The target is a DUF7587 domain-containing protein from Aspergillus.

Target sequence, possibly a single domain: MPSWESGRFVYRVESDHSRAQMIEDLGILSEGNQWVPFRPQDWRQRSDLQVELWVHLNWGNRRPTAFISTSSDREWAFHEAKRRRRAGETNVRVHMIDASRLGAYRSREGHKVTVMKLDTWLNVAKTYLPEYADFPCSENEYLFLHCIPEDLIVKTWWW

Starting nanobody binder, numbered sequentially along the chain: QVQLVETGGGLVQTGGSLRLSCKASGRTSSIKMYGWFRQAPGKERDFVAKIVGNGLFSTYADSVKGRFTISRDNASNMVYLLMNNLKPEDTAVYYCAASTRLRRYSRSPSSYDYWGQGTQVTVSS

Structure prediction before any mutation:
């Protein structure tokens, strides 16, 4: 995204069929509860992060993870919402999330935020996804760790 | 399959402090949310504070924000409520609660599956 825009936004499509759910006063919480470091200090912590990333990005038979995927591609998000609505999912919505600040920080209301671009997560973990012919390394994908706090959700559209 | 026991209640003067403790036992690894609630005589159970089971996120009722702190000790399966600058209107029976699901309306008592017996907090003028 061009840096001259007024802030950076990422988008998440949800429905009643989504794994992650909005929790009053908190926001969107990850389905998995694994404690994963955002800045690994040793080989064990790095291994834990690598495994969590790999599981999250494996679209097959995967367990819940501590990550929550978002996309900076607004047009993709709206197209995906239409697709889910056509497939019969209920209460389909797109959340617009303030991602103007990345890394690990505290939101305006004091909530812990950890969000980075997928490429940055892979670099922090010192890992590379195997080159899959069919797996795109999404330049638009941003991962939140554990929670997308409610005060970062600036707009929601329903479909 | 989950038991909760509160301790730490008592009598304190206005402006004083107390720390309530809640020990969880049984299948505690399945707990997704802990809450503290309080009930004054003749009133409904009111939300005080909640913390996600992994200890990372917490929130408070407006009436206690800045005075109370909820925390969790992962190693000991303890949940605490530190109450500072206590006022007579904080007088109530305080209950620890737990849920094995993340529920949308987590300020509601109906969202919690397990409850302690309660501990009395009395704040004198």
């Amino acid at each position: 995204m061009p840096s001259w825009e007024s802030g950076r936004f990422v988008y998440r499509v949800e429905s009643d069929h989504s794994r992650a759910q909005m929790i009053e006063d908190l926001g969107i919480l990850s389905e998995g509860n694994q404690w994963v470091p955002f800045r690994p200090q040793d080989w064990r912590q790095r291994s834990d992060l690598q495994v969590e990333l790999w599981v999250h990005l494996n679209w097959g038979n995967r367990r819940p993870t501590a990550f929550i995927s978002t996309s900076s591609d607004r047009e993709w998000a709206f197209h995906e919402a239409k697709r889910r609505r056509r497939a019969g999912e209920t209460n389909v919505r797109v959340h617009m999330i303030d991602a103007s600040r990345l890394g690990a920080y505290r939101s305006r209301e004091g909530h812990k935020v950890t969000v980075m671009k997928l490429d940055t997560w892979l670099n922090v973990a010192k890992t590379y996804l195997p080159e899959y012919a069919d797996f795109p390394c999404s330049e638009n994908e941003y991962l939140f760790l554990h929670c997308i706090p409610e005060d970062l959700i600036v707009k929601t559209w329903w479909w | 399959q989950v038991q909760l026991v509160e301790t730490g209640g008592g009598l304190v003067q206005t402006g004083g402090s107390l720390r309530l403790s809640c020990k969880a036992s049984g299948r505690t690894s399945s707990i997704k949310m802990y809450g503290w609630f309080r009930q004054a005589p003749g009133k409904e159970r009111d939300f005080v504070a909640k913390i996600v089971g992994n200890g990372l996120f917490s929130t408070y009722a407006d009436s206690v924000k800045g005075r109370f702190t909820i925390s969790r000790d992962n190693a000991s399966n303890m949940v605490y409520l530190l109450m500072n600058n206590l006022k007579p209107e904080d007088t109530a029976v305080y209950y620890c609660a737990a849920s094995t699901r993340l529920r949308r309306y987590s300020r509601s008592p109906s969202s919690y599956d397990y409850w302690g017996q309660g501990t009395q907090v009395t704040v004198s003028s």

Every structure and outcome here is a computer model's view of the interface, and none comes from a laboratory measurement.

## Mutant 1

What does Arg104Phe + Ser106Thr do in the binder's CDR3?

Prediction: A gain, and the mutant becomes the incumbent. Arg104 and Ser106 each hydrogen-bond to target Glu24 through backbone atoms, and both bonds survive. Phe104 adds packing against target Met22, Ile23 and Glu24, while Thr106 now rests on Ile23. The aromatic ring and extra methyl group probably help by covering a partly nonpolar surface, though their contributions cannot be separated.

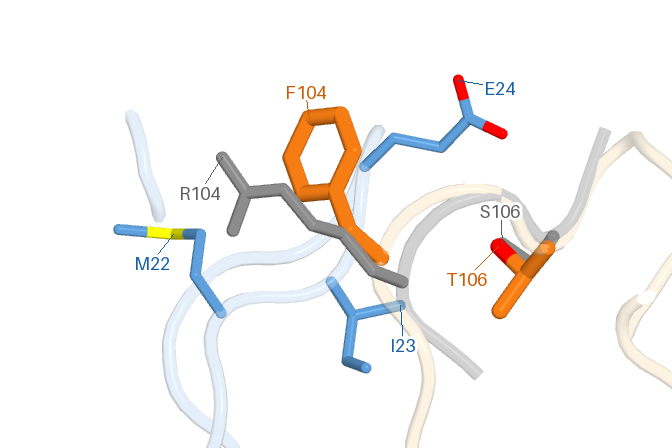
Arg104Phe + Ser106Thr beside target Met22, Ile23 and Glu24, with old side chains in gray, new ones in orange and target residues in blue. Here and below, any dashes link polar atoms that lie close in one sampled model; the description keeps to bonds found in a majority of the models.

## Mutant 2

How does the binder fare with Ser29Thr + Leu102Gln, in CDR1 and CDR3?

Prediction: It is a poorer predicted binder. Leu102 lies against target Gln21, Ile23 and Leu29, whereas Gln102 keeps only Ile23. A polar amide may suit this greasy patch less well than leucine. Ser29 only grazes target Asn33, and Thr29 makes no lasting contact. Binder Met33 picks up packing on target Ile23, but the incumbent stays.

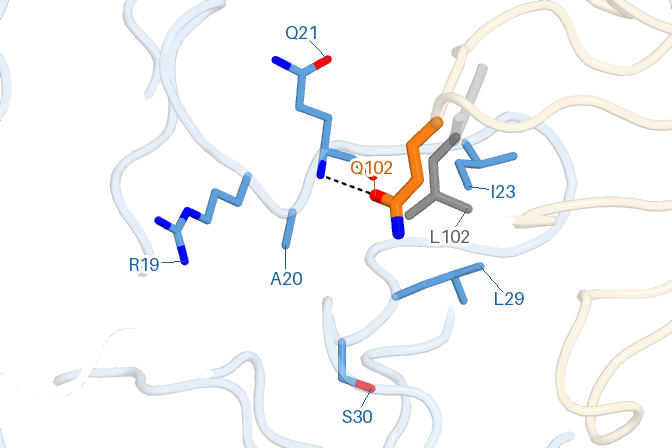
Leu102Gln with target Gln21, Ile23, Leu29 and their neighbors.

## Mutant 3

What follows from Lys32Arg + Arg107His, in CDR1 and CDR3?

Prediction: The effect is positive, and both edits are carried forward. Lys32 hydrogen-bonds to the backbone of target Glu31. Arg32, with its broader guanidinium group, also bonds to the Ser30 backbone and leans on Asn33. His107 keeps the backbone bond to target Glu24 and packs against Glu24 and Asp25, while binder Phe57 gains target Leu26.

Binder positions 50 and 107 both lose their salt bridges to target Asp25, and Lys50 and Thr59 stop packing against it. Those charge pairs therefore seem dispensable.

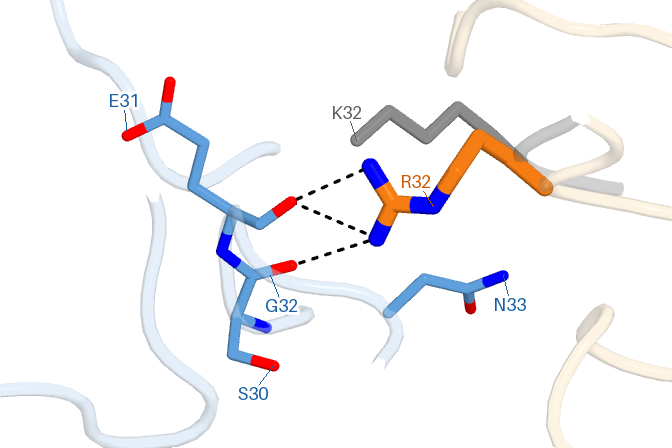
Lys32Arg beside target Ser30, Glu31, Gly32 and Asn33.

## Mutant 4

What happens with Arg32Tyr + Lys50Pro, in CDR1 and CDR2?

Prediction: A large loss, with no reliable placement of the binder on the target. In the incumbent, Arg32 bonds to the backbone of target Ser30 and Glu31, and Lys50 to that of Glu24. Tyrosine lacks arginine's array of hydrogen-bond donors, and proline has none and may distort the binder's backbone. Either edit could be responsible.

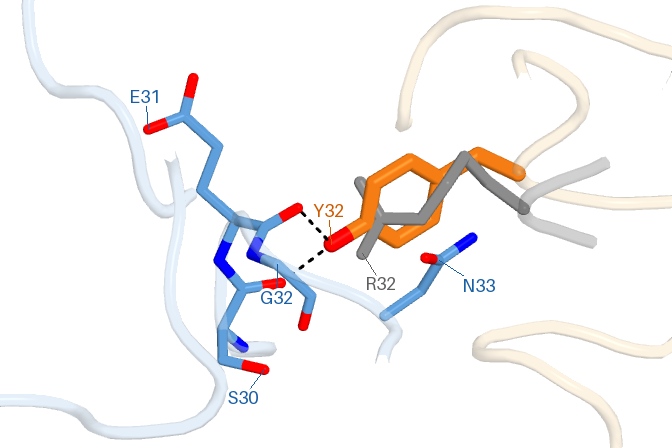
Arg32Tyr near the target loop from Ser30 to Asn33.

## Mutant 5

How does Arg32Lys + Leu56Trp, in CDR1 and CDR2, compare with the incumbent?

Prediction: It is a much poorer predicted binder. Lys32 gives up arginine's bonds to target Ser30 and Glu31 and only brushes Asn33. Trp56 retains leucine's contacts with target Trp35 and His146 and adds Asn33 and Gln34.

Binder Phe57 and Ser58 now engage target His111, but binder Ile31 loses its bond to Asn33, and CDR3 loses packing on target Gln21 and Asp25. The binder appears to shift, trading useful contacts for less useful ones.

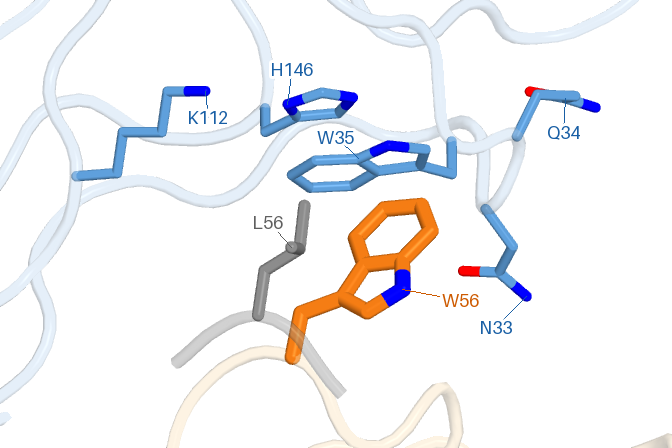
Leu56Trp among target Asn33, Gln34, Trp35, Lys112 and His146.

## Mutant 6

What is the effect of Leu102Phe + Tyr105Phe in CDR3?

Prediction: Strongly negative, and the model cannot settle on a complex. Leu102 sits against target Gln21, Ile23 and Leu29, where a rigid ring may fit badly despite being hydrophobic. Tyr105 has only a glancing contact with target Glu24, although its hydroxyl could matter within the binder.

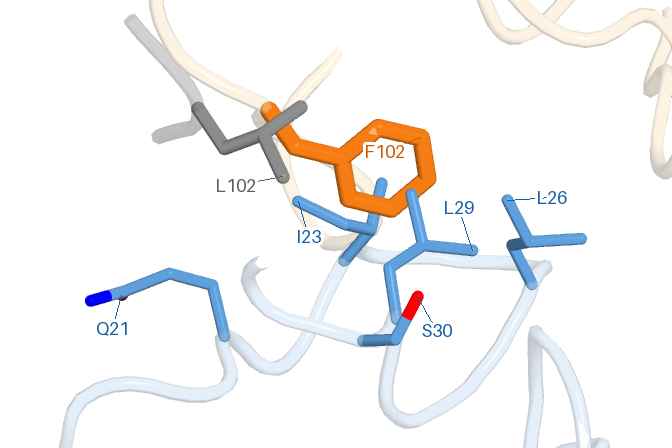
Leu102Phe laid onto the incumbent's pose, near target Gln21, Ile23 and Leu29.

## Mutant 7

Where does Gly53Asn + Leu102Ser, in CDR2 and CDR3, leave the binder?

Prediction: With a large loss and no dependable binding arrangement. Serine is small and polar, so it is unlikely to replace leucine's packing on target Ile23 and Leu29. Gly53 hardly meets target Asn33, but adding a side chain there could also alter the shape of CDR2.

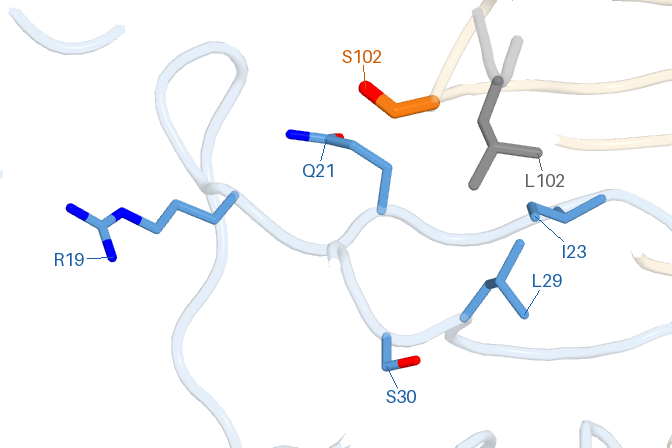
Leu102Ser with target Gln21, Ile23, Leu29 and nearby residues.

## Mutant 8

What comes of Gly53Pro + Phe104Leu, in CDR2 and CDR3?

Prediction: The mutant is a far poorer predicted binder. Leu104 keeps phenylalanine's packing on target Met22, Ile23 and Glu24, along with the backbone bond. Pro53 rests on target Asn33, which glycine only skimmed, and binder Lys50 replaces Phe57 against target Leu26. These contacts do not explain the drop. Strain from proline and the smaller surface of leucine are both possibilities.

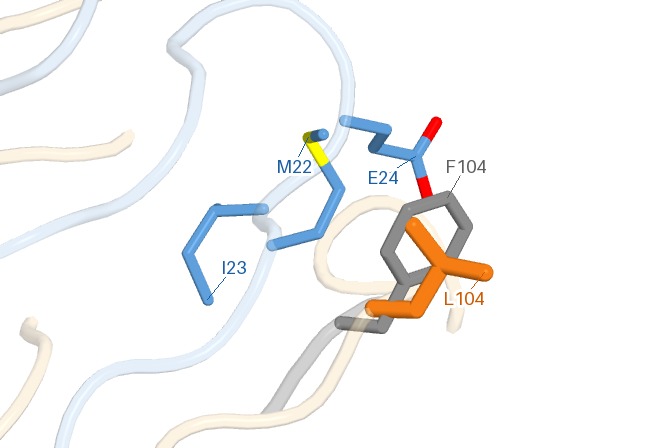
Phe104Leu against target Met22, Ile23 and Glu24.

## Mutant 9

How do things change with Ser58Lys + Ser108Tyr, in CDR2 and CDR3?

Prediction: The effect is strongly negative, and the binder's position becomes uncertain. Ser58 only just reaches target His111, and Ser108 target Glu24, so lost contacts offer little explanation. Both replacements are much larger and may crowd the edges of the interface.

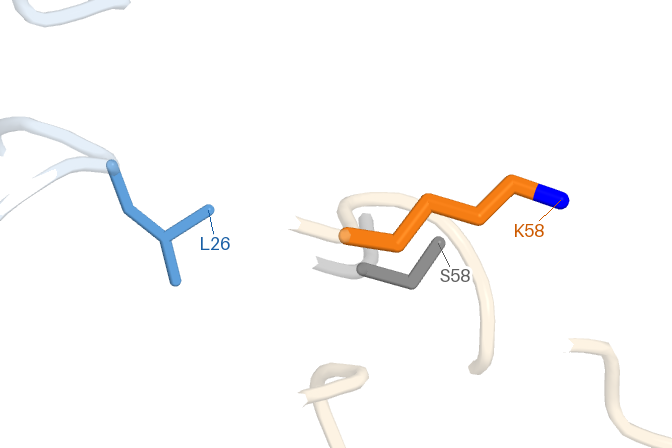
Ser58Lys with target Leu26.

## Mutant 10

What does Arg32Gln + Val52Phe do in CDR1 and CDR2?

Prediction: It brings a large loss, and no convincing complex emerges. Glutamine is shorter than arginine and uncharged, so it may miss the backbone of target Ser30 and Glu31. Val52 packs against target Leu29, where phenylalanine would need considerably more room.

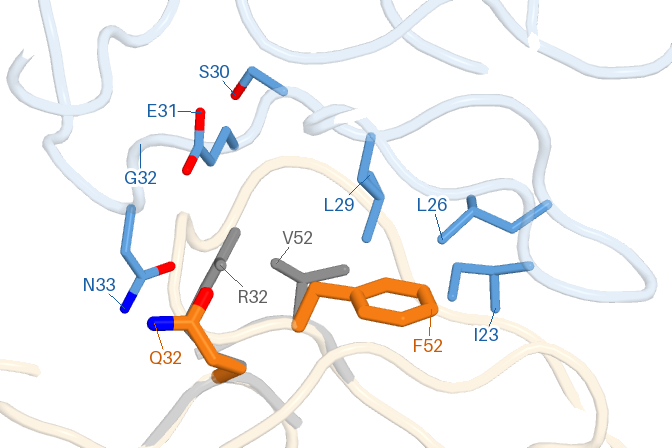
Arg32Gln + Val52Phe laid onto the incumbent's pose, near target Leu29, Ser30, Glu31 and Asn33.

## Mutant 11

How does the binder respond to Ile31Phe + Val52Leu, in CDR1 and CDR2?

Prediction: A loss. Leu52 meets target Leu29 just as valine does, but Phe31 loses the backbone hydrogen bond to target Asn33. Binder His107 gains a bond to target Glu24 while releasing Asp25, and Lys50 takes over from Phe57 at target Leu26. The bulkier side chains may nudge the binder away from its earlier fit.

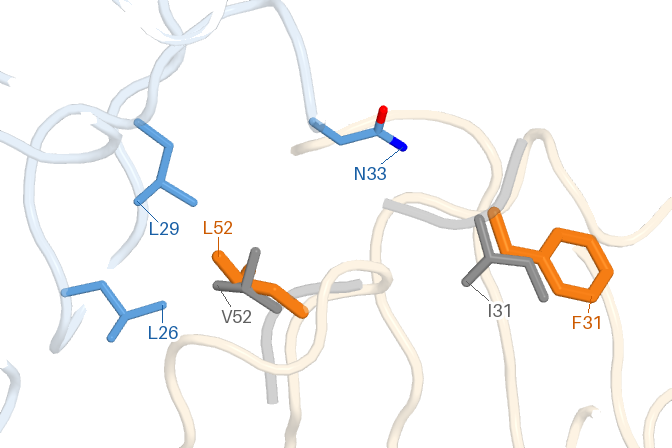
Ile31Phe + Val52Leu with target Leu26, Leu29 and Asn33.

## Mutant 12

What is the result of Lys50Asn + Phe104Met, in CDR2 and CDR3?

Prediction: A much poorer predicted binder. The shorter Asn50 loses lysine's bond to the target Glu24 backbone and finds no stable partner. Met104 keeps its backbone bond to Glu24, but not the ring's packing on target Met22, Ile23 and Glu24. Binder Leu102 also lets go of target Gln21 and Ile23, suggesting that CDR3 sits less snugly.

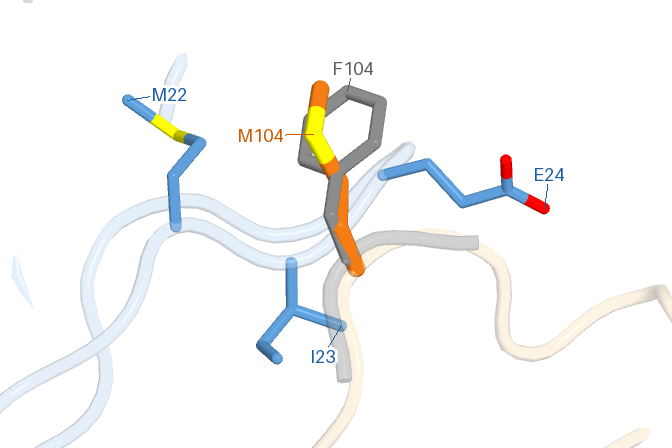
Phe104Met beside target Met22, Ile23 and Glu24.

## Mutant 13

What happens with Ile31Arg + Thr59Ile, in CDR1 and CDR2?

Prediction: A large loss, with the binder no longer placed reliably. Ile31 bonds through its backbone to target Asn33, and a long, charged side chain might unsettle that geometry. Thr59 lies against target Leu26, which isoleucine should suit chemically, so the contacts leave the cause open.

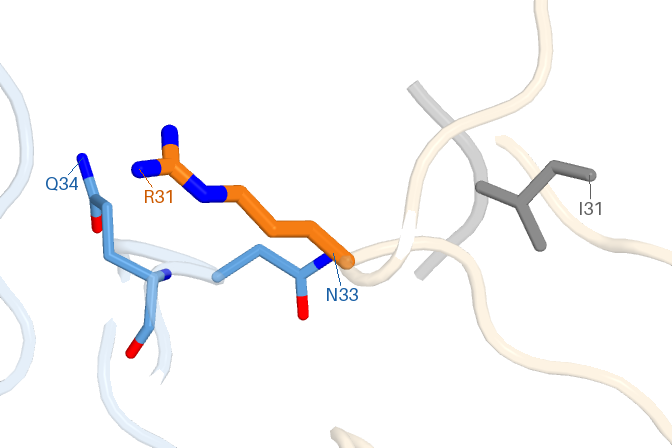
Ile31Arg laid onto the incumbent's pose, beside target Asn33 and Gln34.

## Mutant 14

How does Ile31Leu + Thr106Phe, in CDR1 and CDR3, turn out?

Prediction: The effect is strongly negative. Leu31 preserves the backbone bond to target Asn33. Phe106 still packs on target Ile23 but loses threonine's backbone bond to Glu24, and neighboring binder His107 loses both its bond and its packing there. The large ring probably pries this part of CDR3 away from Glu24, although it is not tested alone.

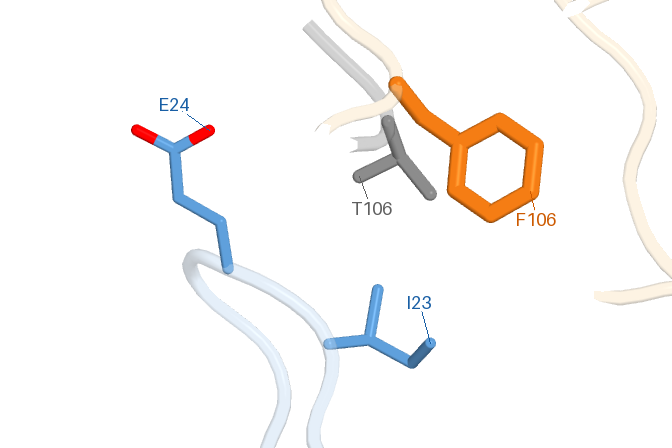
Thr106Phe next to target Ile23 and Glu24.

## Mutant 15

What follows from Arg103Lys + Phe104Ile in CDR3?

Prediction: A poorer predicted binder. Position 103 has only marginal contact with the target as either residue. Ile104 keeps the backbone bond to target Glu24, but packs against Gln21 in place of Met22, Ile23 and Glu24. A short, branched side chain seems to cover that stretch less well than a flat ring.

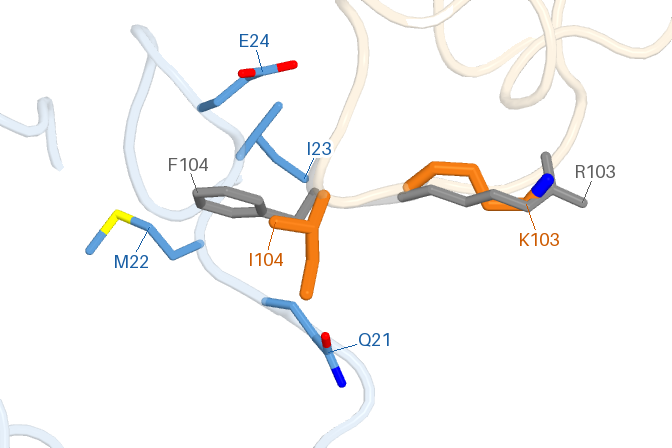
Arg103Lys + Phe104Ile along target Gln21 to Glu24.

## Mutant 16

What does Leu56Phe + Ser58Phe do in CDR2?

Prediction: It causes a large loss. Phe56 meets the same target residues as leucine, Trp35 and His146, while Phe58 exchanges a faint contact with target His111 for one with Leu26. Binder Asn54 gains a bond to the target Asn33 backbone, but CDR3 loses packing on target Gln21 and Asp25. The rings add bulk without new packing partners, though the contacts hardly account for so large a drop.

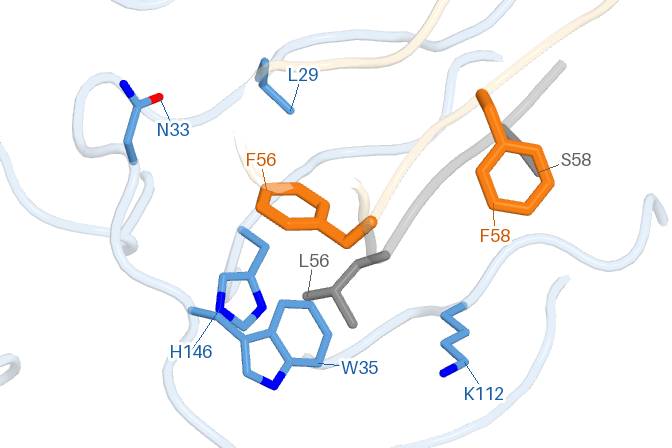
Leu56Phe + Ser58Phe near target Asn33, Trp35, Lys112 and His146.

## Mutant 17

How does the binder fare with Ile31Tyr + Leu102Phe, in CDR1 and CDR3?

Prediction: It is a far poorer predicted binder, with no trustworthy docking arrangement. Tyr31 may disturb the backbone bond to target Asn33. Phe102 has now given this outcome with two different partner edits, which suggests, without proving, that the site at target Ile23 and Leu29 suits leucine's shape better.

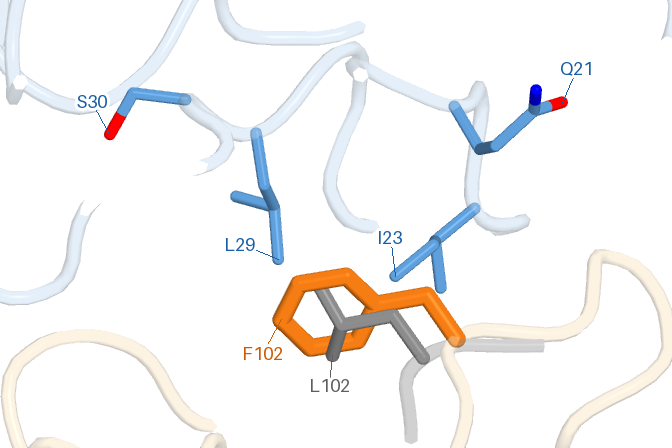
Leu102Phe near target Gln21, Ile23, Leu29 and Ser30.

## Mutant 18

What comes of Ile31Val + Phe57Tyr, in CDR1 and CDR2?

Prediction: A gain, and both edits are kept. The smaller Val31 retains the backbone bond to target Asn33. Tyr57 preserves the ring's packing on target Leu26, Lys112, His146 and Cys147 and adds a hydrogen bond to the Lys112 backbone, presumably through its hydroxyl. That bond is a plausible source of the gain, although Val31 may contribute too.

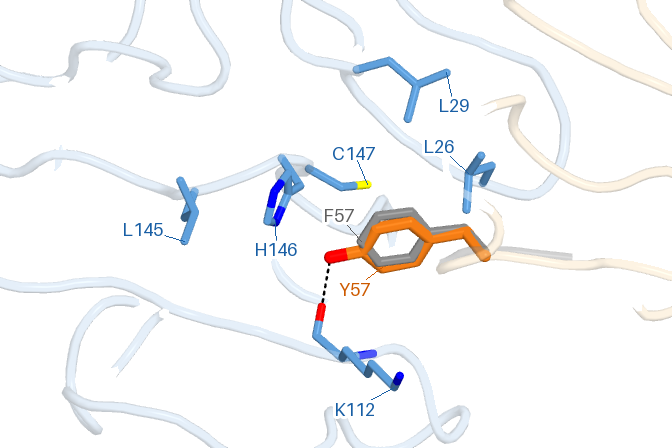
Phe57Tyr among target Leu26, Lys112, His146 and Cys147.

## What the target wants from a binder

Mutant 18 is the best design overall, carrying Ile31Val + Lys32Arg + Phe57Tyr + Arg104Phe + Ser106Thr + Arg107His. It is a far better predicted binder than the start, and its interface is modelled with moderate confidence.

Final sequence: QVQLVETGGGLVQTGGSLRLSCKASGRTSSVRMYGWFRQAPGKERDFVAKIVGNGLYSTYADSVKGRFTISRDNASNMVYLLMNNLKPEDTAVYYCAASTRLRFYTHSPSSYDYWGQGTQVTVSS

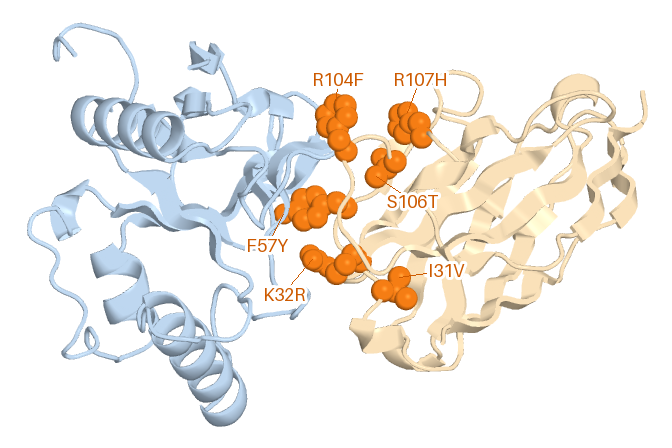
The final complex, with the target in pale blue, the binder in pale orange and side chains that differ from the start as orange spheres.

The predictions favor a binder that combines hydrogen bonds to the target's loops with closely fitted packing. Target Glu24 is the hub, bonding to the backbone of binder residues 104, 106 and 107 and to Lys50. Around it, the favored CDR3 has leucine at 102 against target Ile23 and Leu29, an aromatic ring at 104 over Met22 to Glu24, a compact threonine at 106, and histidine at 107. Salt bridges to target Asp25 appear optional.

In CDR1, the predictions favor a small aliphatic residue at 31, whose backbone bonds to target Asn33, and arginine at 32 to reach the Ser30 and Glu31 backbone. In CDR2, they favor modest hydrophobic side chains, with Val52 on target Leu29 and Leu56 on Trp35 and His146. Thr59 rests on target Asp25 and Leu26, and tyrosine at 57 both packs and bonds to the Lys112 backbone.

The predictions disfavor extra bulk at binder positions 31, 52, 56, 58 and 106, polar or aromatic residues at 102, and replacing Arg32, Lys50, Gly53 or Phe104. Because every mutant pairs two edits, these preferences for individual positions remain inferences.